User: How can a small protein grip a surface that mixes greasy side chains, serine hydroxyls, exposed backbone and scattered charges? My target is a PIN domain-containing protein from Bacteroidota, and my binder is a 68-residue minibinder with a leading loop and two helices.

Target: MIYLLDTHILIWSLMYSSKLSDNCLEILKNKKNTIFVSAISFWEISLKHSLNKLEILGLMPDVFPELAIKAGYELLPLLPNEVANYHHLKATWHKDPFDRMLIWQAIQKNITLITKDENINKYQSAGLKVVW

Starting binder: QPMIDGFQIVRNLEDAKEKARFVKEVREEQMAKAAAKNGGTLTDEDRAFFAVQYNVYLLLQARIREMQ

Predicted complex (target, then binder):
């Protein structure tokens, strides 16, 4: 199975695994699964760090791509066509641009998003698949 | 309560030590839970998953040494 992590799930999986559901833990530990982390999540971490709105245990944002690779996750690039096509995401229930771009990327690639966020769950009506 | 409690700014050496201890304790508790589900031992998948969190702990320890 193929999954995409939201940014919180990425961070929790690396250092705060008590926050993960048992189902999420089983998904992440199963080596038959492909787990993607989007470039969008690394951008979110880096931007919020620069704005003093996010600090993750004093670690620099720069370490997170390598930590994700060491965890066995695959890095999902953000392609120009995916960004340009974003405007086709008609649902406007929330305005977090990082979440909306993750949702759009997941929809376009038909990948299940791992998320606990109930606002993201509303995008199932737009074709998003979610699990928690 | 801040939704980013594990993301609090490291303000001083003691704060950094507490964060490192937290990561270690969470890892140990979750490993014990996983072992209990598997008859007292960790699977290879469990070991691989929790090995990454040990690397995070080592990064925090290195930062603590730099602050001293």
């Amino acid at each position: 199975m193929i999954y995409l992590l939201d940014t919180h799930i990425l961070i929790w999986s690396l250092m705060y695994s008590s926050k993960l559901s048992d189902n999420c833990l089983e998904i992440l530990k199963n080596k038959k699964n492909t787990i993607f982390v989007s470039a969008i999540s690394f951008w979110e971490i880096s931007l919020k760090h620069s704005l003093n709105k996010l600090e993750i245990l004093g670690l620099m944002p720069d370490v997170f791509p390598e930590l994700a690779i060491k965890a066995g996750y695959e890095l999902l690039p953000l392609l120009p066509n995916e960004v340009a096509n974003y405007h086709h995401l008609k649902a406007t229930w929330h305005k977090d641009p990082f979440d909306r771009m993750l949702i759009w990327q997941a929809i376009q690639k038909n990948i299940t998003l791992i998320t606990k966020d109930e606002n993201i769950n509303k995008y199932q009506s737009a074709g998003l698949k979610v699990v928690w | 309560q801040p939704m980013i409690d594990g993301f609090q700014i490291v303000r001083n050496l003691e704060d950094a030590k507490e964060k490192a201890r937290f990561v270690k304790e969470v890892r140990e508790e979750q490993m014990a839970k996983a072992a209990a589900k598997n008859g007292g031992t960790l699977t290879d998948e469990d070991r691989a998953f929790f090995a990454v969190q040990y690397n995070v702990y080592l990064l925090l320890q290195a930062r603590i040494r730099e602050m001293q």

Expert: Every structure and binding outcome here is a computational prediction, with no assay behind it. Each mutant is compared with the template, meaning the best design so far. Changes always refer to binder residues.

User: Should I expect R63H to boost binding?

Expert: No, expect a decline. Arg63, on the second helix, lies against target Gly58 and hydrogen-bonds to its backbone. Histidine may be too short to substitute, though the mutant cannot be placed reliably.

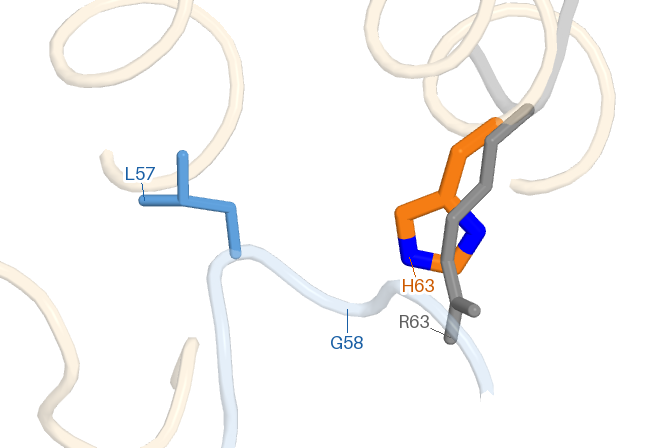
R63H near target Leu57 and Gly58, with the old side chain gray, the new one orange and target residues blue. These views use one predicted model apiece and draw its polar contacts as dashes; a bond that most other predictions lack is treated as absent in the text.

User: Is the V52W mutant predicted to bind less well than the template?

Expert: Yes, much weaker binding is predicted. Val52 in the second helix rests on target Ala71. No dependable arrangement emerges with tryptophan, whose double ring is probably too bulky there.

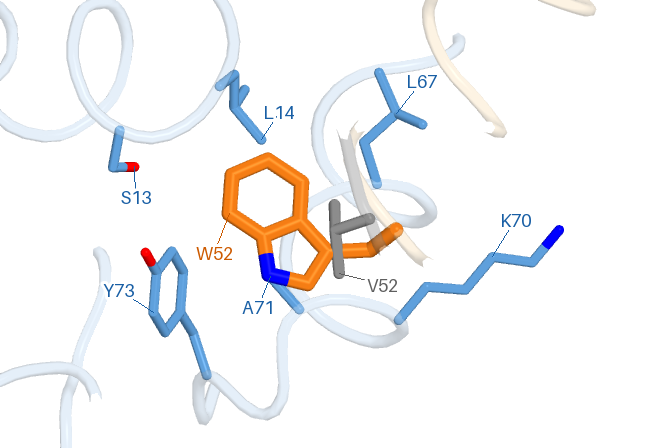
V52W among target Leu14, Leu67, Lys70 and Ala71.

User: True or false: F22Y would cost the binder some predicted binding.

Expert: False; binding is predicted to hold about level. Either ring at this first-helix position leans on target Tyr16, so the hydroxyl seems to add little. The template keeps Phe22.

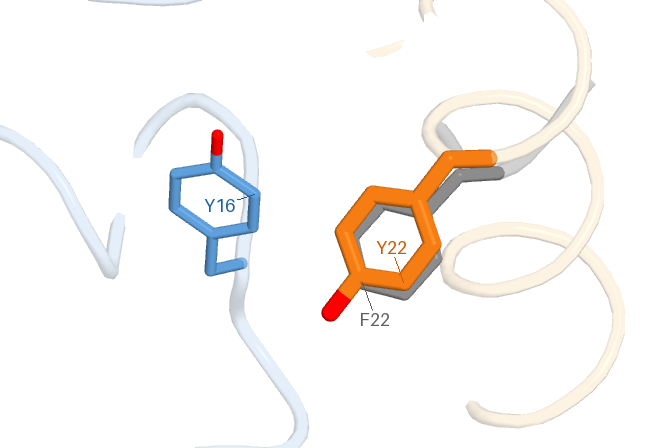
F22Y beside target Tyr16.

User: Predict the consequence of D46L for target engagement.

Expert: Probably far weaker engagement. Asp46 in the second helix forms a salt bridge with target Lys29. The mutant's placement is uncertain, but leucine cannot pair with that charge, a plausible cause.

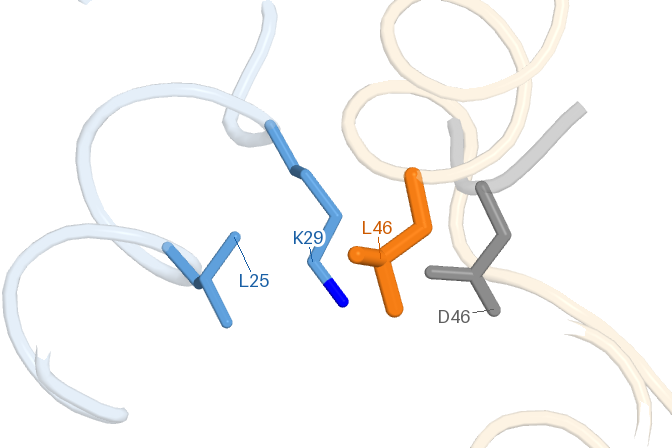
D46L overlaid on the template's pose, near target Leu25 and Lys29.

User: Would you expect V26D to help this binder engage the target?

Expert: Yes, it is expected to help greatly. Val26 in the first helix simply touches target Tyr16. Aspartate keeps that contact and adds hydrogen bonds to the target's Ser17 backbone and to Ser18. A short carboxylate suits backbone amides and hydroxyls, which likely explains the gain. This mutant becomes the template.

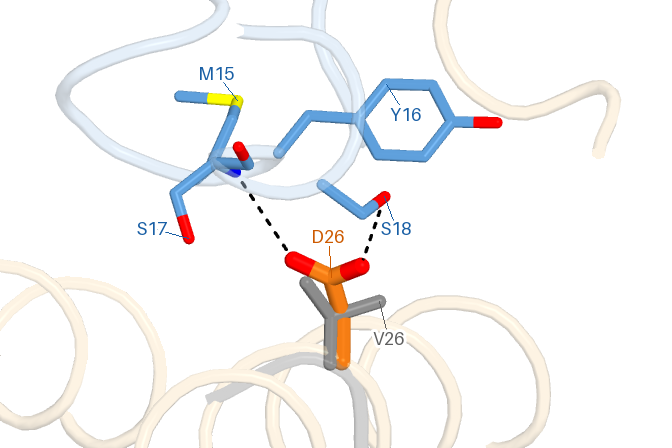
V26D beside target Tyr16, Ser17 and Ser18.

User: Should I expect F49Y to boost binding?

Expert: No, expect a decline. Phe49 in the second helix nestles among target Ser17, Leu25, Leu28 and Lys29. Tyrosine keeps most of that packing and hydrogen-bonds to target Ser17 and the Ser13 backbone, while binder Lys33 gains a salt bridge to target Asp22. These added contacts do not explain the loss.

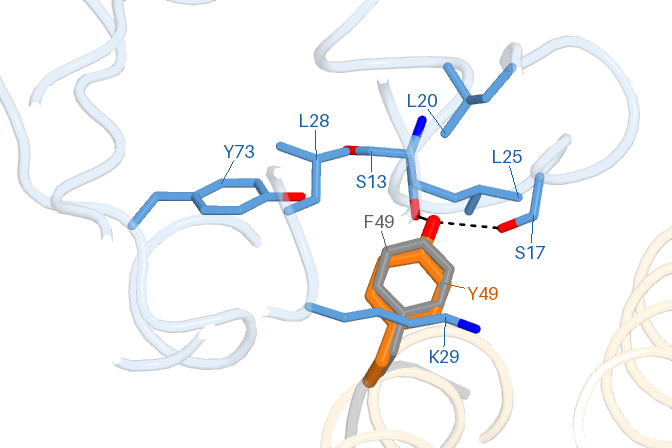
F49Y among target Ser13, Ser17, Leu25, Leu28 and Lys29.

User: Would one anticipate weaker predicted binding from F7Y, F50L and Q53G together?

Expert: Yes, far weaker binding is predicted. In the template, loop residue Phe7 grazes target Glu55. On the second helix, Phe50 meets target Lys29, while Gln53 touches target Leu14 and hydrogen-bonds to target Ser13 and Ser17. The mutant has no trustworthy bound structure. Glycine may loosen the helix, but no single change can be blamed.

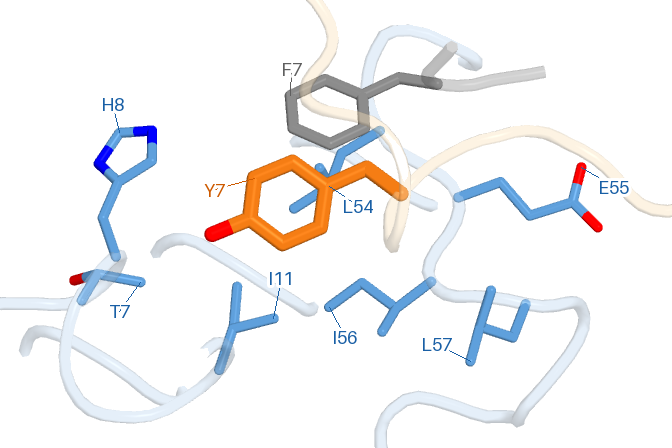
F7Y overlaid on the template's pose, near target His8, Ile11, Glu55 and Ile56.

User: True or false: K19F would cost the binder some modelled binding.

Expert: False; it gains predicted binding. Lys19 in the first helix contacts only target Leu57, whereas phenylalanine spans target Met15, Tyr16 and Leu57, apparently a better match for that nonpolar patch. The binder's loop also picks up target His8, Lys48 and Asn52, although hydrogen bonds to target Glu55 and Gly58 disappear. Phe19 joins the template.

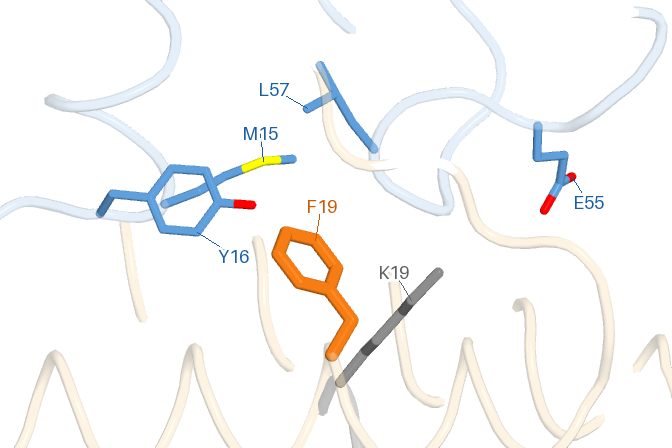
K19F near target Met15, Tyr16 and Leu57.

User: Predict the consequence of Q8Y, Q53K and L59N for engagement.

Expert: Probably weaker engagement. In the loop, Tyr8 keeps the backbone pairing with target Leu57 but loses glutamine's hydrogen bond to target Tyr16. Lys53 bonds to the target backbone at Leu14, where Gln53 uses Met15. On the second helix, Asn59 only brushes target Leu67, which leucine covers. Lost nonpolar packing could contribute, as could two lost salt bridges to target Asp22.

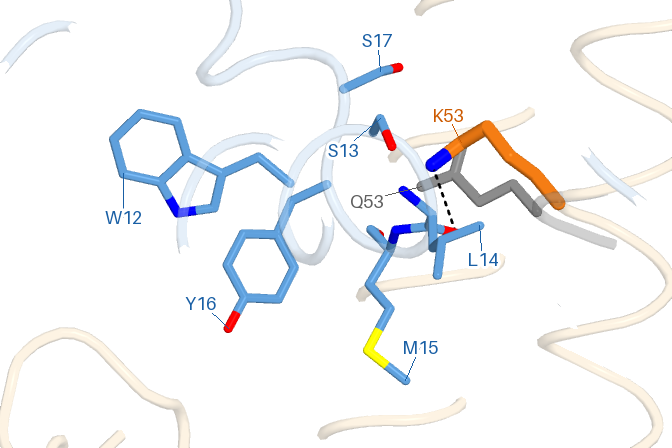
Q53K beside target Leu14, Met15 and Ser17.

User: Would you expect Q30Y, A34D and E45W to help?

Expert: No, they are expected to hinder engagement severely. On the first helix, Gln30 lies against target Ser17 and Ser18, and Ala34 skims target Lys29. On the second, Glu45 sits against target Lys29 and Lys31. Removing an acid beside two lysines may hurt, but the changes are entangled and the mutant's position is unresolved.

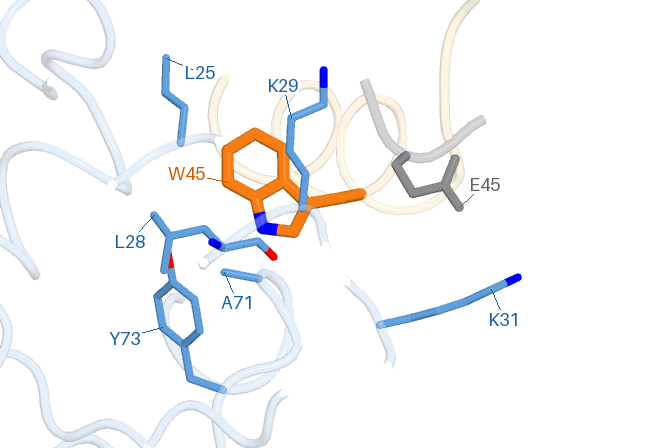
E45W near target Leu28, Lys29 and Lys31.

User: Should I expect D26L, N55Y and R63H to boost binding?

Expert: No, expect a steep decline. Leu26 still touches target Tyr16 but forfeits the hydrogen bonds to target Ser17 and Ser18. His63 meets target Gly58 and lacks the salt bridge that Arg63 now makes with target Glu55. On the second helix, Tyr55 fits against target Leu67 and Lys70 more closely than asparagine and bonds to target Glu66. The losses, including some Phe7 packing in the binder's loop, seem to outweigh that gain.

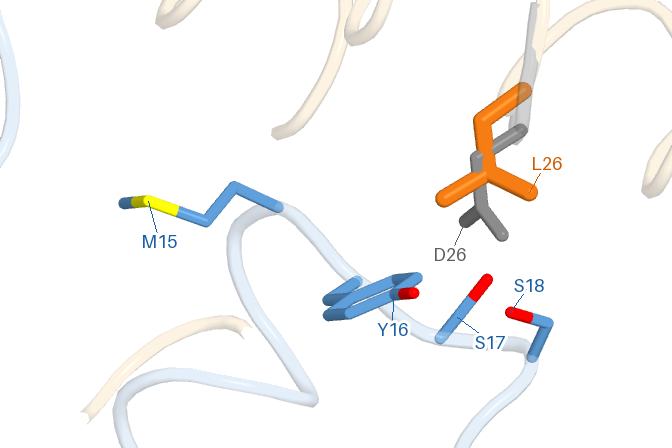
D26L beside target Tyr16, Ser17 and Ser18.

User: Is the Q30E mutant expected to bind less well?

Expert: No, comparable binding is predicted. Glutamate has nearly glutamine's shape and rests on the same target serines, Ser17 and Ser18. Binder Lys33 loses its salt bridge to target Asp22 at no evident cost. The template keeps Gln30.

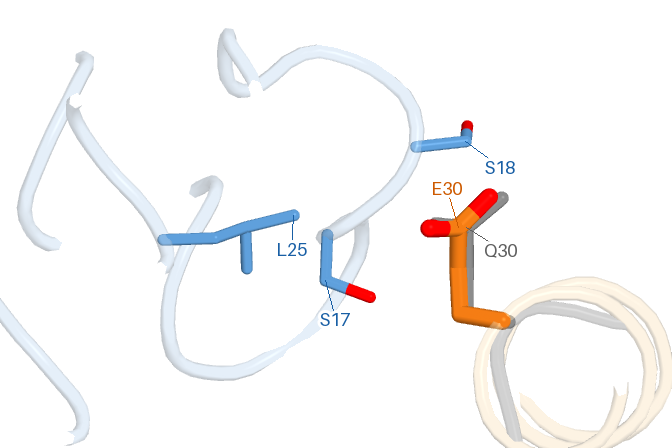
Q30E near target Ser17, Ser18 and Leu25.

User: True or false: Q53P would cost the binder some computed binding.

Expert: False; predicted binding is retained. Gln53's packing and hydrogen bond at target Met15 give way to a faint proline contact with target Leu14, which binder Val52 now also reaches. Proline usually strains a helix, so this is surprising, and it suggests that the hydrogen bond is dispensable. The template is unchanged.

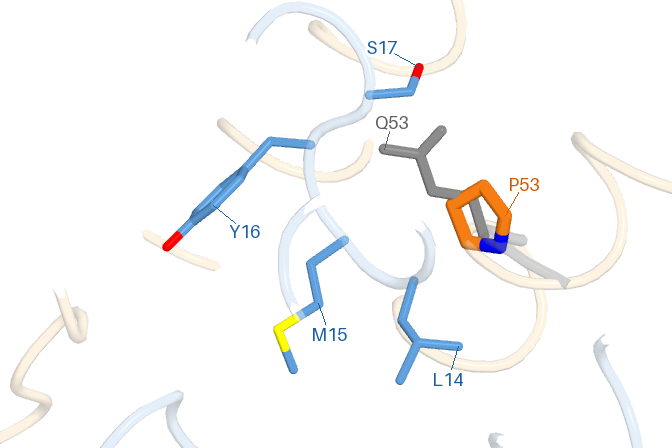
Q53P beside target Leu14 and Met15.

User: Predict the consequence of F7P for engagement.

Expert: Probably weaker engagement. In this template, Phe7 reaches target Thr7, His8, Ile11, Glu44, Lys48 and Ile56. Proline retains only Ile11, and binder Asp5 loses its salt bridge to target Lys48. The large ring appears to anchor the loop.

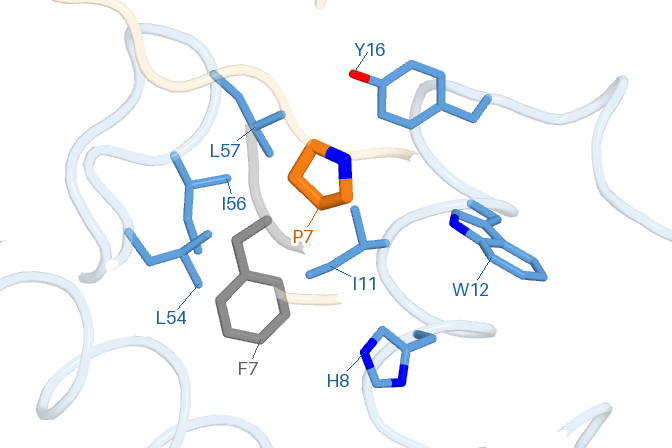
F7P among target His8, Ile11 and Ile56.

User: Would you expect F22A, F50Y and N55E to help?

Expert: Yes, they are predicted to help. Tyr50 keeps phenylalanine's packing against target Lys29 and adds a hydrogen bond to it. Ala22 gives up most contact with target Tyr16, and Glu55, like asparagine, hardly reaches target Lys70. Binder Leu60 also gains target Met15. The credit belongs to the set, and all three enter the template.

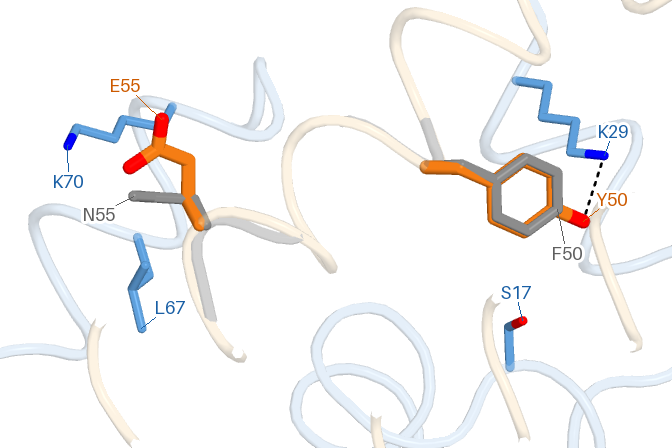
F50Y and N55E with target Ser17, Lys29, Leu67 and Lys70.

User: Should I expect K37H, L60F and R63A to boost binding?

Expert: No, expect a decline. Two salt bridges vanish, from first-helix Lys37 to target Asp22 and from Arg63 to target Glu55, and neither replacement makes much contact. On the second helix, Phe60 keeps target Met15 and Leu59 and trades Gly58 for Ile56 and Leu57. That packing apparently cannot make up for the charge pairs.

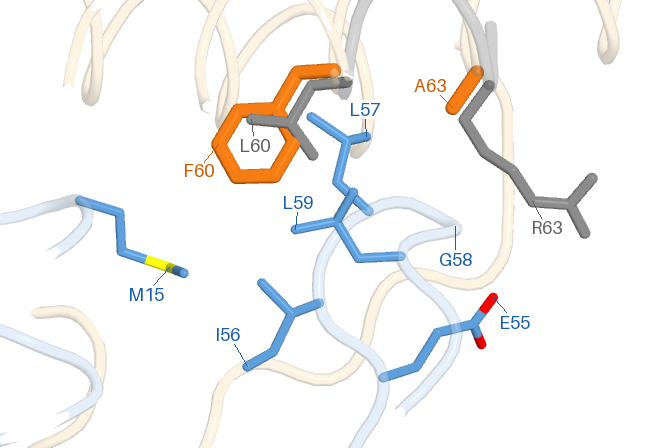
L60F and R63A near target Met15, Glu55, Leu57 and Leu59.

User: Would one anticipate weaker predicted binding from V56I, L59Y and R63T?

Expert: Yes, much weaker binding is expected. Ile56 on the second helix meets target Leu14, Met15 and Leu67, just as valine does. Tyr59 keeps target Leu67 and adds target Leu59, while Thr63 touches target Gly58 and loses the bridge to Glu55. Contacts shift elsewhere too, with binder Phe19 leaving target Leu57. Crowding and the missing arginine are both possible causes.

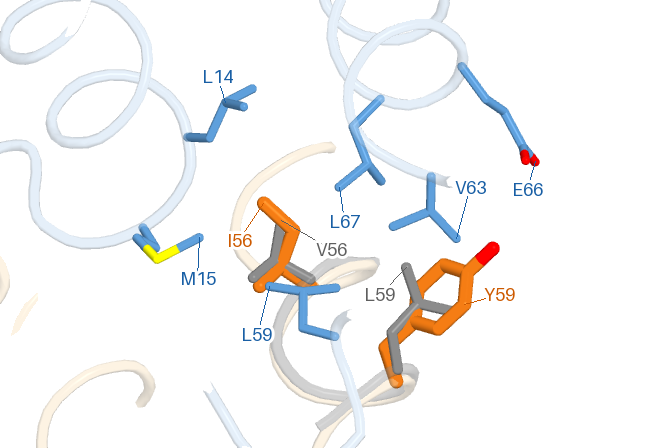
V56I and L59Y among target Leu14, Met15, Leu59 and Leu67.

User: True or false: Q8Y alone would cost the binder some predicted binding.

Expert: False; modelled binding stays about the same, although binder Leu60 slips off target Met15. Either residue pairs with target Leu57 backbone to backbone, so the side chain seems to matter little. This hints that the earlier loss with Q8Y, Q53K and L59N owes more to the other two. Gln8 stays.

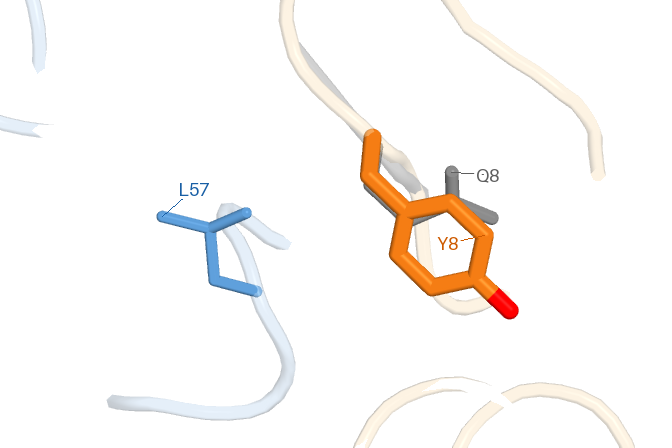
Q8Y beside target Leu57.

User: Which design comes out best overall?

Expert: The one carrying K19F, F22A, V26D, F50Y and N55E. It is predicted to bind far better than the start, with a confidently modelled interface.

Final binder: QPMIDGFQIVRNLEDAKEFARAVKEDREEQMAKAAAKNGGTLTDEDRAFYAVQYEVYLLLQARIREMQ

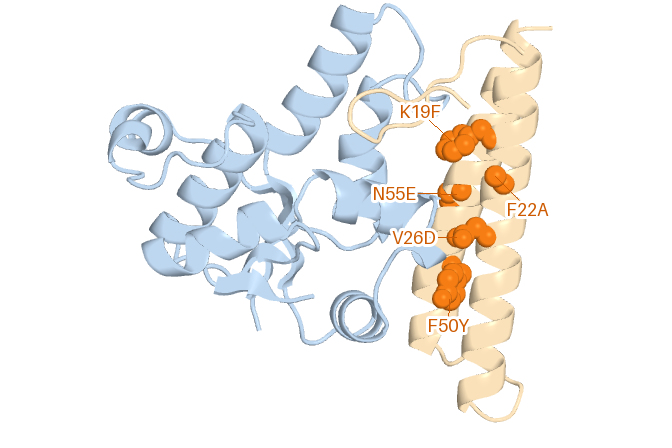
The whole final complex, with the target pale blue, the binder pale orange and side chains that differ from the start as orange spheres.

User: What does this target want from a binder?

Expert: The predictions favor nonpolar packing bordered by well-matched polar groups. The clearest gains come from a short acid at binder position 26, facing target Ser17 and Ser18, and an aromatic ring at 19, covering target Met15, Tyr16 and Leu57. They also favor phenylalanine at binder positions 7 and 49, a compact side chain at 52, an acid at 46 for target Lys29, and arginine at 63 near target Glu55. Support for the binder's Tyr50, Lys37, Glu45 and aliphatic residues at 56, 59 and 60 is less direct, coming only from combined changes.

Binder positions 8, 22, 30 and 53 tolerate at least some substitution. The predictions disfavor great bulk at 52, proline at 7, replacing the acids with greasy residues, and shortening Arg63. They also disfavor tyrosine at 49, where extra hydrogen bonds come with weaker computed binding.